# Side chains at the interface of a minibinder and a GreA/GreB elongation factor

Our target is a GreA/GreB family elongation factor from an unclassified Jatrophihabitans.

Target sequence: MTMIVPSLSPSAHAALAARLEDLQAQRTQTAIESIPPGGSGDAADHAGNVEALIRLGELDARIAALQVQLQAPITEAPAAQVAEIGSLVTLRFSDDDEDQQFLIGLVEQAAPGVEVITPTSPLGAVLLGAQPGDELTYRVASGASMTVTLLEIAG

Starting minibinder: SRRRRRRRLRNGRFTAREMRRILKRLEARFPIDEDGKEFLLLLLRAPNEEEEERTFEAGIREHPRKREEFRAMFESFLRIVAQ

Structure prediction before any mutation:
Amino acid sequence: MTMIVPSLSPSAHAALAARLEDLQAQRTQTAIESIPPGGSGDAADHAGNVEALIRLGELDARIAALQVQLQAPITEAPAAQVAEIGSLVTLRFSDDDEDQQFLIGLVEQAAPGVEVITPTSPLGAVLLGAQPGDELTYRVASGASMTVTLLEIAG
Amino acid sequence: SRRRRRRRLRNGRFTAREMRRILKRLEARFPIDEDGKEFLLLLLRAPNEEEEERTFEAGIREHPRKREEFRAMFESFLRIVAQ
Repeated sequence: MTMIVPSLSPSAHAALAARLEDLQAQRTQTAIESIPPGGSGDAADHAGNVEALIRLGELDARIAALQVQLQAPITEAPAAQVAEIGSLVTLRFSDDDEDQQFLIGLVEQAAPGVEVITPTSPLGAVLLGAQPGDELTYRVASGASMTVTLLEIAG
Repeated sequence: SRRRRRRRLRNGRFTAREMRRILKRLEARFPIDEDGKEFLLLLLRAPNEEEEERTFEAGIREHPRKREEFRAMFESFLRIVAQ
């Protein structure tokens, strides 16, 4: 299926780009730490340099992976595969075995009897941009941390 | 359930655990401010369905611009407590 190409929503792309910038800043700092201040090539300096070089290699691998991800097209074609305002989502709450279906949107726009998640609610905020299979954590006003799994998006 | 009068159970008030569960579910789905939280706490303390309805009607009267939000919360509350 050559027509199925991984793609990023605009919000996912922006989030990954911001993470890439953060990792590049960390790499710059780590590269500075890998250079001894005195410029000496003494063997005693190698232990600290090796640790910094290991961290630098790990950062480079993560940066490279993010750069590949950011080459994905930015399209709305898989918007049916990400939750957005107007999506009908099926969720499984961690404290409940039943799947429940909700419309993401304003309560004024829902037909009577339709369960709603508002986009500005804690759950709504983490659902926007999420994909089926994602496990999402959110914090309610009482301070409790809750978990839900996004199972399906219909709509 | 072996109980013959589900209305009496709802009049008997929720346990603290049940109240927390109901609140967490509603807090997740709605942007609940202080007025909404007070509304929900009054619903949870209502001794019967008649008092629940009066609480809903009072909430809408006190906050007419939140009518649809309070209705959605009230309907969700009723579904949660109906099992």

The structures and outcomes we discuss are all predicted, not measured, and real binding may differ.

## Helix 2

We begin with R29A. Binder R29, at the end of helix 2, rests against target F102 and I117, forms a salt bridge with E115 and hydrogen-bonds to the V116 backbone. Its own backbone bonds to target T118 and S121.

If the binder takes on R29A, its engagement with the target will likely be severely impaired. The mutant finds no reliable placement, probably because alanine is too short to cover target F102 and I117. The starting sequence remains our working design.

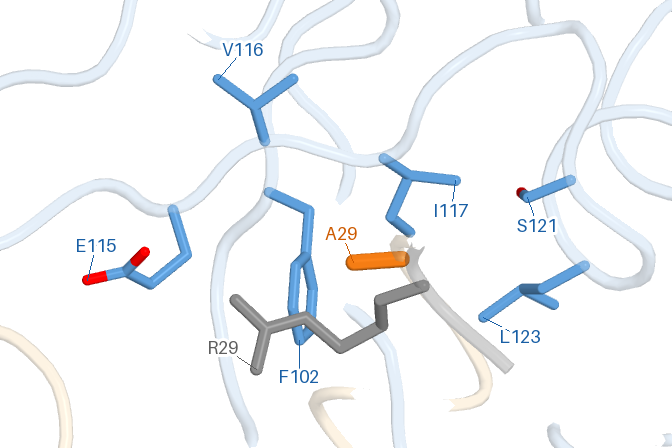
R29A beside target F102, E115 and I117, with the old side chain in gray, the new one in orange and target residues in blue. Each close-up shows one of several predicted models, with close polar atoms joined by dashes; some don't hold up in repeat predictions, and the text doesn't count them.

Next comes R25L/E27L. Binder R25 lies against target F93 and pairs with the acidic D95 and D96, while binder E27 touches target V140.

Computed against the working design, the outcome is strongly negative for binding, and no dependable complex emerges. Leucine can form neither salt bridges nor side-chain hydrogen bonds, which may be the problem, but we cannot divide the blame. We keep neither swap.

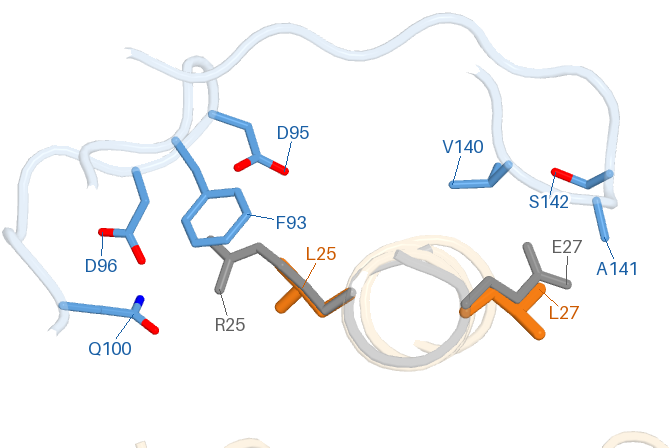
R25L/E27L laid onto the earlier design's pose, near target F93, D95, D96 and V140.

Now consider K24V, where the binder's lysine leans on target M146.

According to the structural model, K24V increases binding to the target. Valine keeps that contact and adds target V140. A compact hydrocarbon side chain plausibly suits this nonpolar patch better than a flexible, charged one. We carry K24V forward.

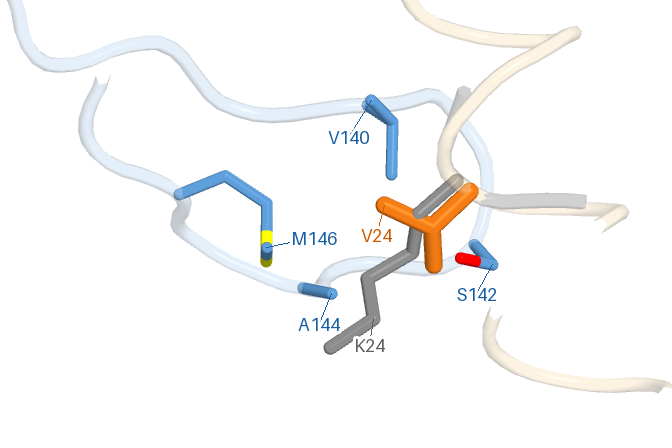
K24V near target V140 and M146, with the old binder laid onto the new pose.

One helical turn along, we try A28M. Binder A28 nestles against target L123 and Y138, and its backbone hydrogen-bonds to S121 and L123.

If A28M is introduced, binding is expected to weaken sharply. The binder no longer has a convincing position on the target. Where backbones approach closely enough to bond, there is probably little room for a long side chain. Alanine stays.

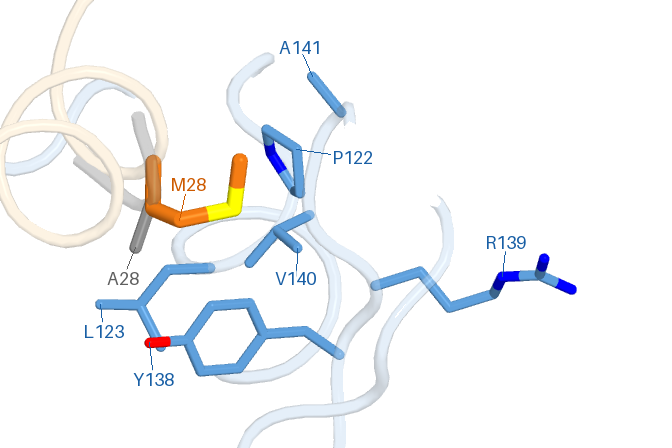
A28M among target P122, L123, Y138 and V140.

The next mutant, R20F/R29W, trades two arginines for aromatics. Binder R20 only grazes target A144, whereas R29 covers target F102 and I117 and pairs with E115.

With R20F/R29W, the binder will likely engage the target far less well. Its placement becomes uncertain. Tryptophan's rigid rings may be too bulky for position 29, although R20F could also contribute. Both swaps are dropped.

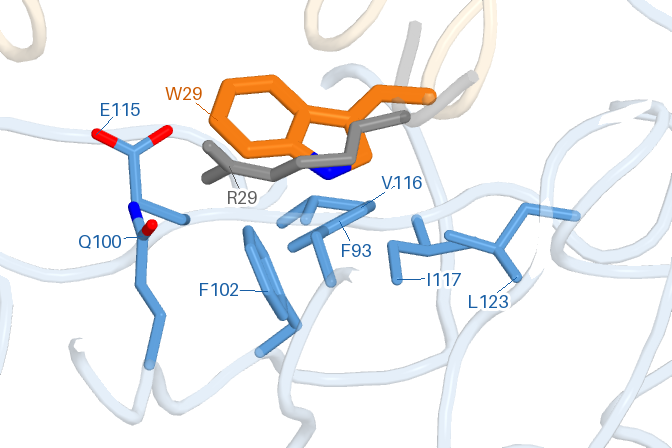
R29W with target F93, F102, E115 and I117.

## Helix 5 and the turn out of helix 2

Let us cross to helix 5 for E75I. The binder's glutamate here just brushes target G113.

Set against the working design, E75I computes as negative for binding. Isoleucine makes no persistent contact with the target, but losing so faint a touch hardly explains the result. We leave this swap behind.

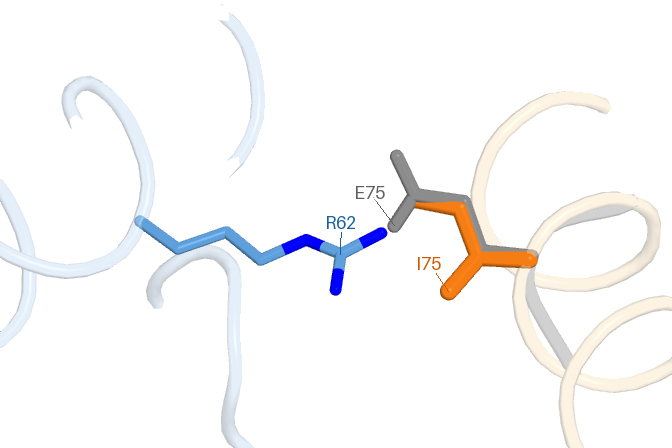
E75I with target R62, the old binder laid onto the new pose.

Back at the end of helix 2, we try R29M. Recall that this arginine combines packing against target F102 and I117 with polar bonds to E115 and V116.

According to the model, R29M greatly increases binding. Methionine lies against target F102, I117 and E115, and its backbone bonds to T118 and S121. The salt bridge and the V116 bond disappear, as does a contact between binder R79 and target G113.

So the charge appears dispensable. What probably matters is a long, flexible side chain that fits a hydrophobic surface, with more reach than alanine and less bulk than tryptophan. R29M joins the working design.

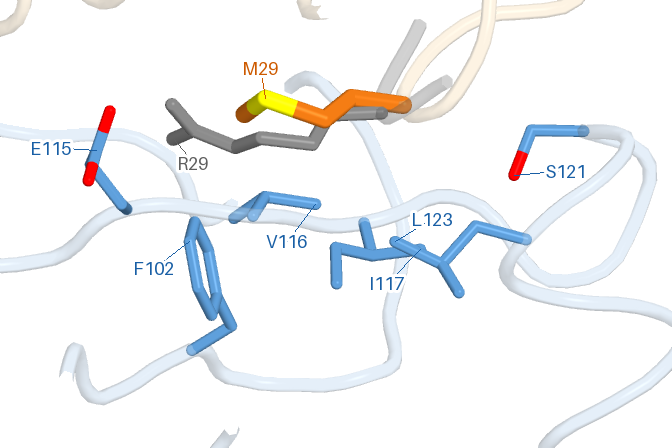
R29M beside target F102, E115, I117 and S121.

Now take P31D/E68A. Binder P31, in the loop after helix 2, rests on target T118, and binder E68, in helix 5, sits against target E108.

If this pair is introduced, binding is predicted to improve. D31 touches target T120 and hydrogen-bonds to it, while A68 still meets target E108. The gain may come from the new bond, from relieving repulsion between two glutamates, or from both. We carry the swaps forward together.

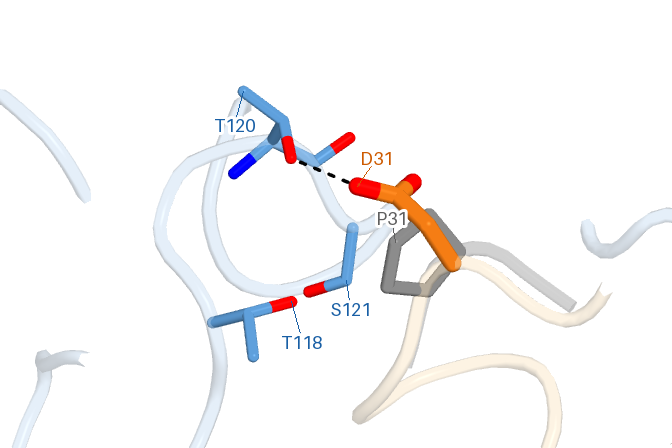
P31D near target T118, T120 and S121.

## Polar side chains on helices 2 and 5

Our next swap is E27S. In the working design, binder E27 touches target V140 and hydrogen-bonds to both the backbone and side chain of S142.

If the binder takes on E27S, its engagement will likely be impaired. Serine only skims target P122, and binder V24 loses a contact with target A144. Serine can form hydrogen bonds, but it seems too short to make these ones. We keep glutamate.

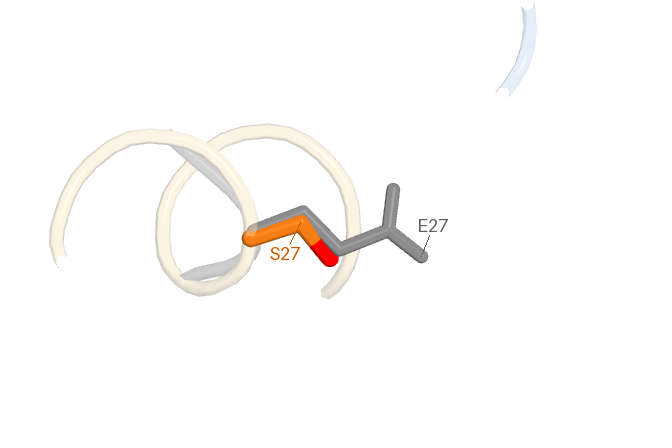
E27S, with the old binder laid onto the new pose and no target residue near enough to draw.

Then we have R21K/S76I. Binder R21 forms a salt bridge with target D95, and binder S76 touches and hydrogen-bonds to target E115.

Compared with the working design, the computed outcome is negative for binding. K21 scarcely reaches target D95, and I76 touches target E115 without the hydrogen bond. Lysine is shorter than arginine and isoleucine has no hydroxyl, so either swap could be responsible. Neither is kept.

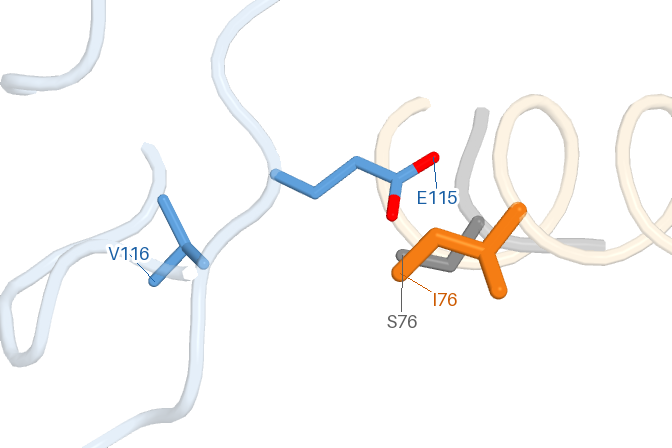
S76I beside target E115 and V116.

## Where helix 2 meets the loop

We now revisit A28M, this time with M29 and D31 nearby. Binder A28 still touches target Y138 and makes backbone bonds to S121 and L123.

In the structural model, A28M greatly decreases binding, again leaving no trustworthy arrangement of the two proteins. The same result in two backgrounds suggests that the site itself is cramped. We retain alanine.

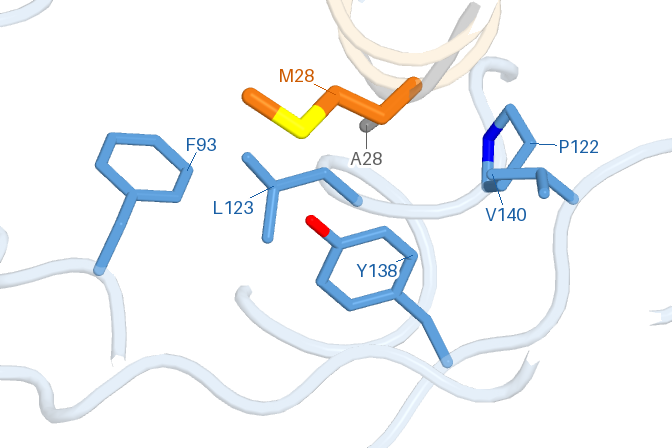
A28M with target F93, L123, Y138 and V140.

Just into the loop, we try F30V. The binder's phenylalanine lies against target V107.

If F30V is introduced, we expect much weaker binding. Valine touches target T118 instead, and binder E27 loses a hydrogen bond to target S142. The large ring probably supplies the reach to target V107, and it may help seat the neighbouring helix too. F30 stays.

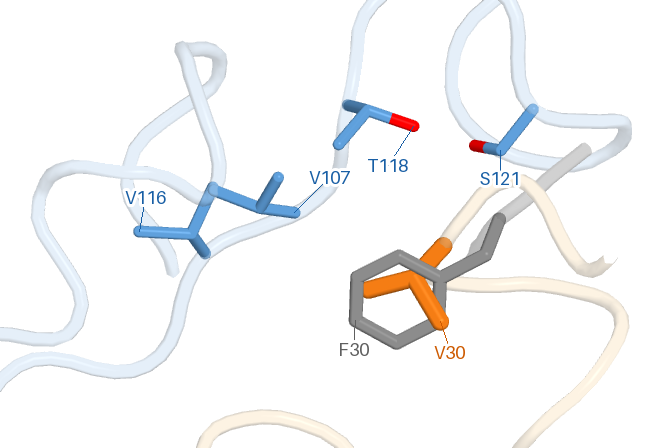
F30V among target V107, V116 and T118.

## Along helices 5, 2 and 1

Consider R79M in helix 5, where the binder's arginine currently leans on target E115.

Should the binder take on R79M, its engagement will likely be preserved. Methionine leans on the same residue, suggesting that the positive charge adds little here. With no clear gain, the working design keeps R79.

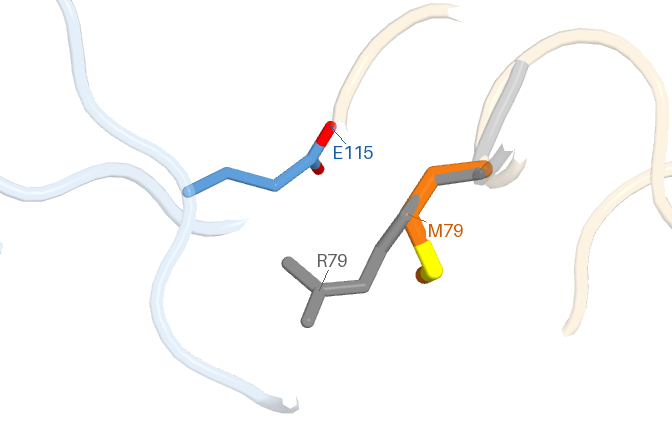
R79M beside target E115, with the old binder laid onto the new pose.

In helix 2, we try V24Y. Binder V24 now contacts target V140, A144 and M146.

Computed against the working design, V24Y comes out flat for binding. Tyrosine keeps those neighbours and adds target S142. Elsewhere, binder R21 gains a salt bridge to target D96, while binder S76 loses its hydrogen bond to target E115. There appears to be room for a ring, and the gains and losses may cancel. Valine remains.

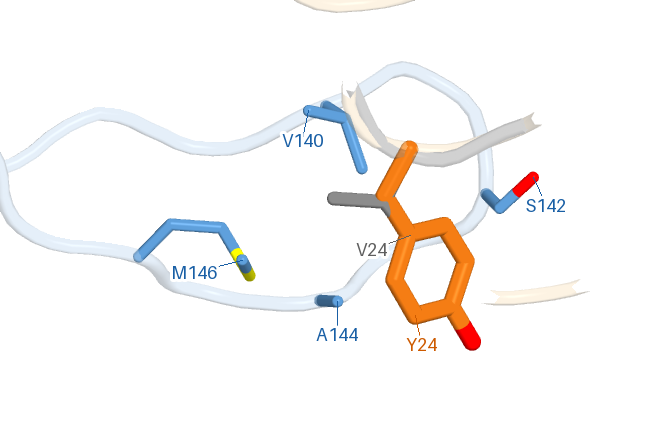
V24Y with target V140, S142, A144 and M146.

We return to helix 5 for E75V. At this stage, binder E75 makes only glancing contact with target P112.

According to the model, E75V increases binding. Valine settles against target A111, and this small hydrophobic contact may account for the gain. Notice that isoleucine, just one carbon larger, fared poorly here. Size could matter, but the working design has also changed since then, and the contacts do not settle the question. We adopt E75V.

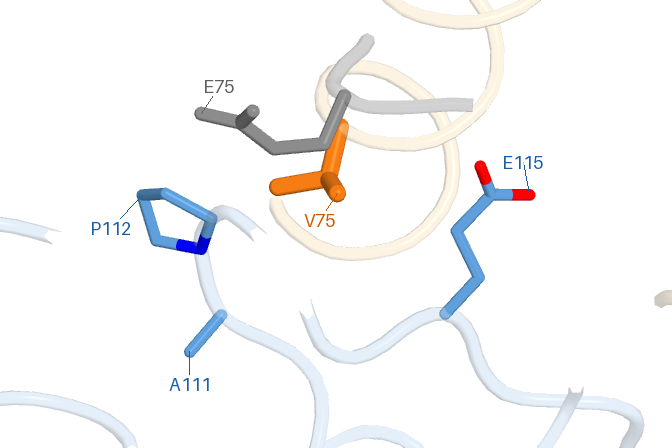
E75V near target A111, P112 and E115.

Over in helix 1, we try R3F. Binder R3 has no lasting contact with the target.

If R3F is introduced, predicted binding stays about the same. Phenylalanine finds no regular partner either, presumably because this position lies outside the interface. We keep R3.

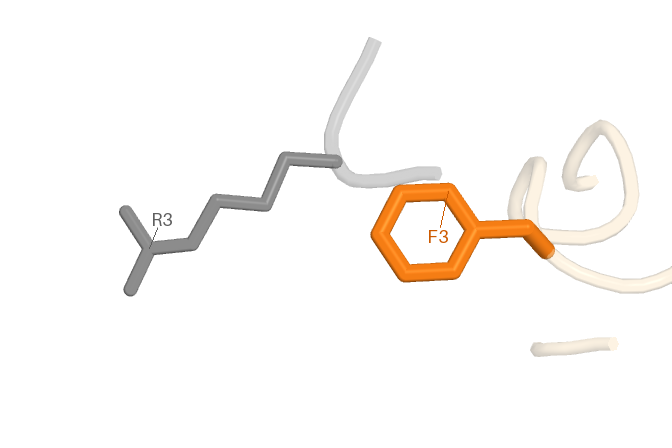
R3F, with the old binder laid onto the new pose and no target residue within drawing range.

## The whole interface

The best design overall carries K24V/R29M/P31D/E68A/E75V. It is predicted to bind far better than the starting sequence, and its interface is modelled with confidence.

Final sequence: SRRRRRRRLRNGRFTAREMRRILVRLEAMFDIDEDGKEFLLLLLRAPNEEEEERTFEAGIREHPRKRAEFRAMFVSFLRIVAQ

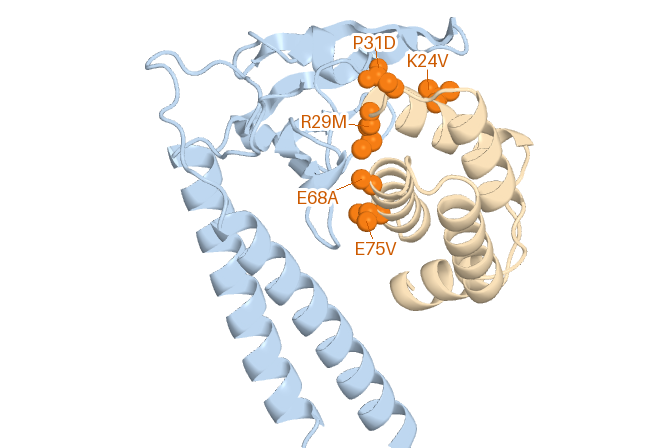
The whole final complex, with the target in pale blue, the binder in pale orange and the side chains changed from the start as orange spheres.

So what does this target want? The predictions favor an interface built around binder positions 28 to 30. That means a small alanine at 28, a flexible, hydrophobic methionine at 29 against target F102 and I117, and a phenylalanine at 30 reaching target V107. The backbone of this stretch bonds to target T118, S121 and L123.

Around that centre, they favor a hydrophobic side chain at binder position 24, where valine and tyrosine do similarly, and valine at 75 against target A111. Glutamate at 27 has the reach to bond with target S142. Aspartate at 31 and alanine at 68 are favored as a pair. Binder R21 and R25, facing target D95, and binder S76, facing target E115, look worth keeping, though each is changed only in a double mutant. Position 79 accepts arginine or methionine.

The predictions argue against bulk at 28, against shortening 27, 29 or 30 to a small residue, and, less certainly, against tryptophan at 29 or isoleucine at 75. They favor hydrophobic side chains sized to the patch they face, with polar ones retained where they hydrogen-bond around the hydrophobic centre.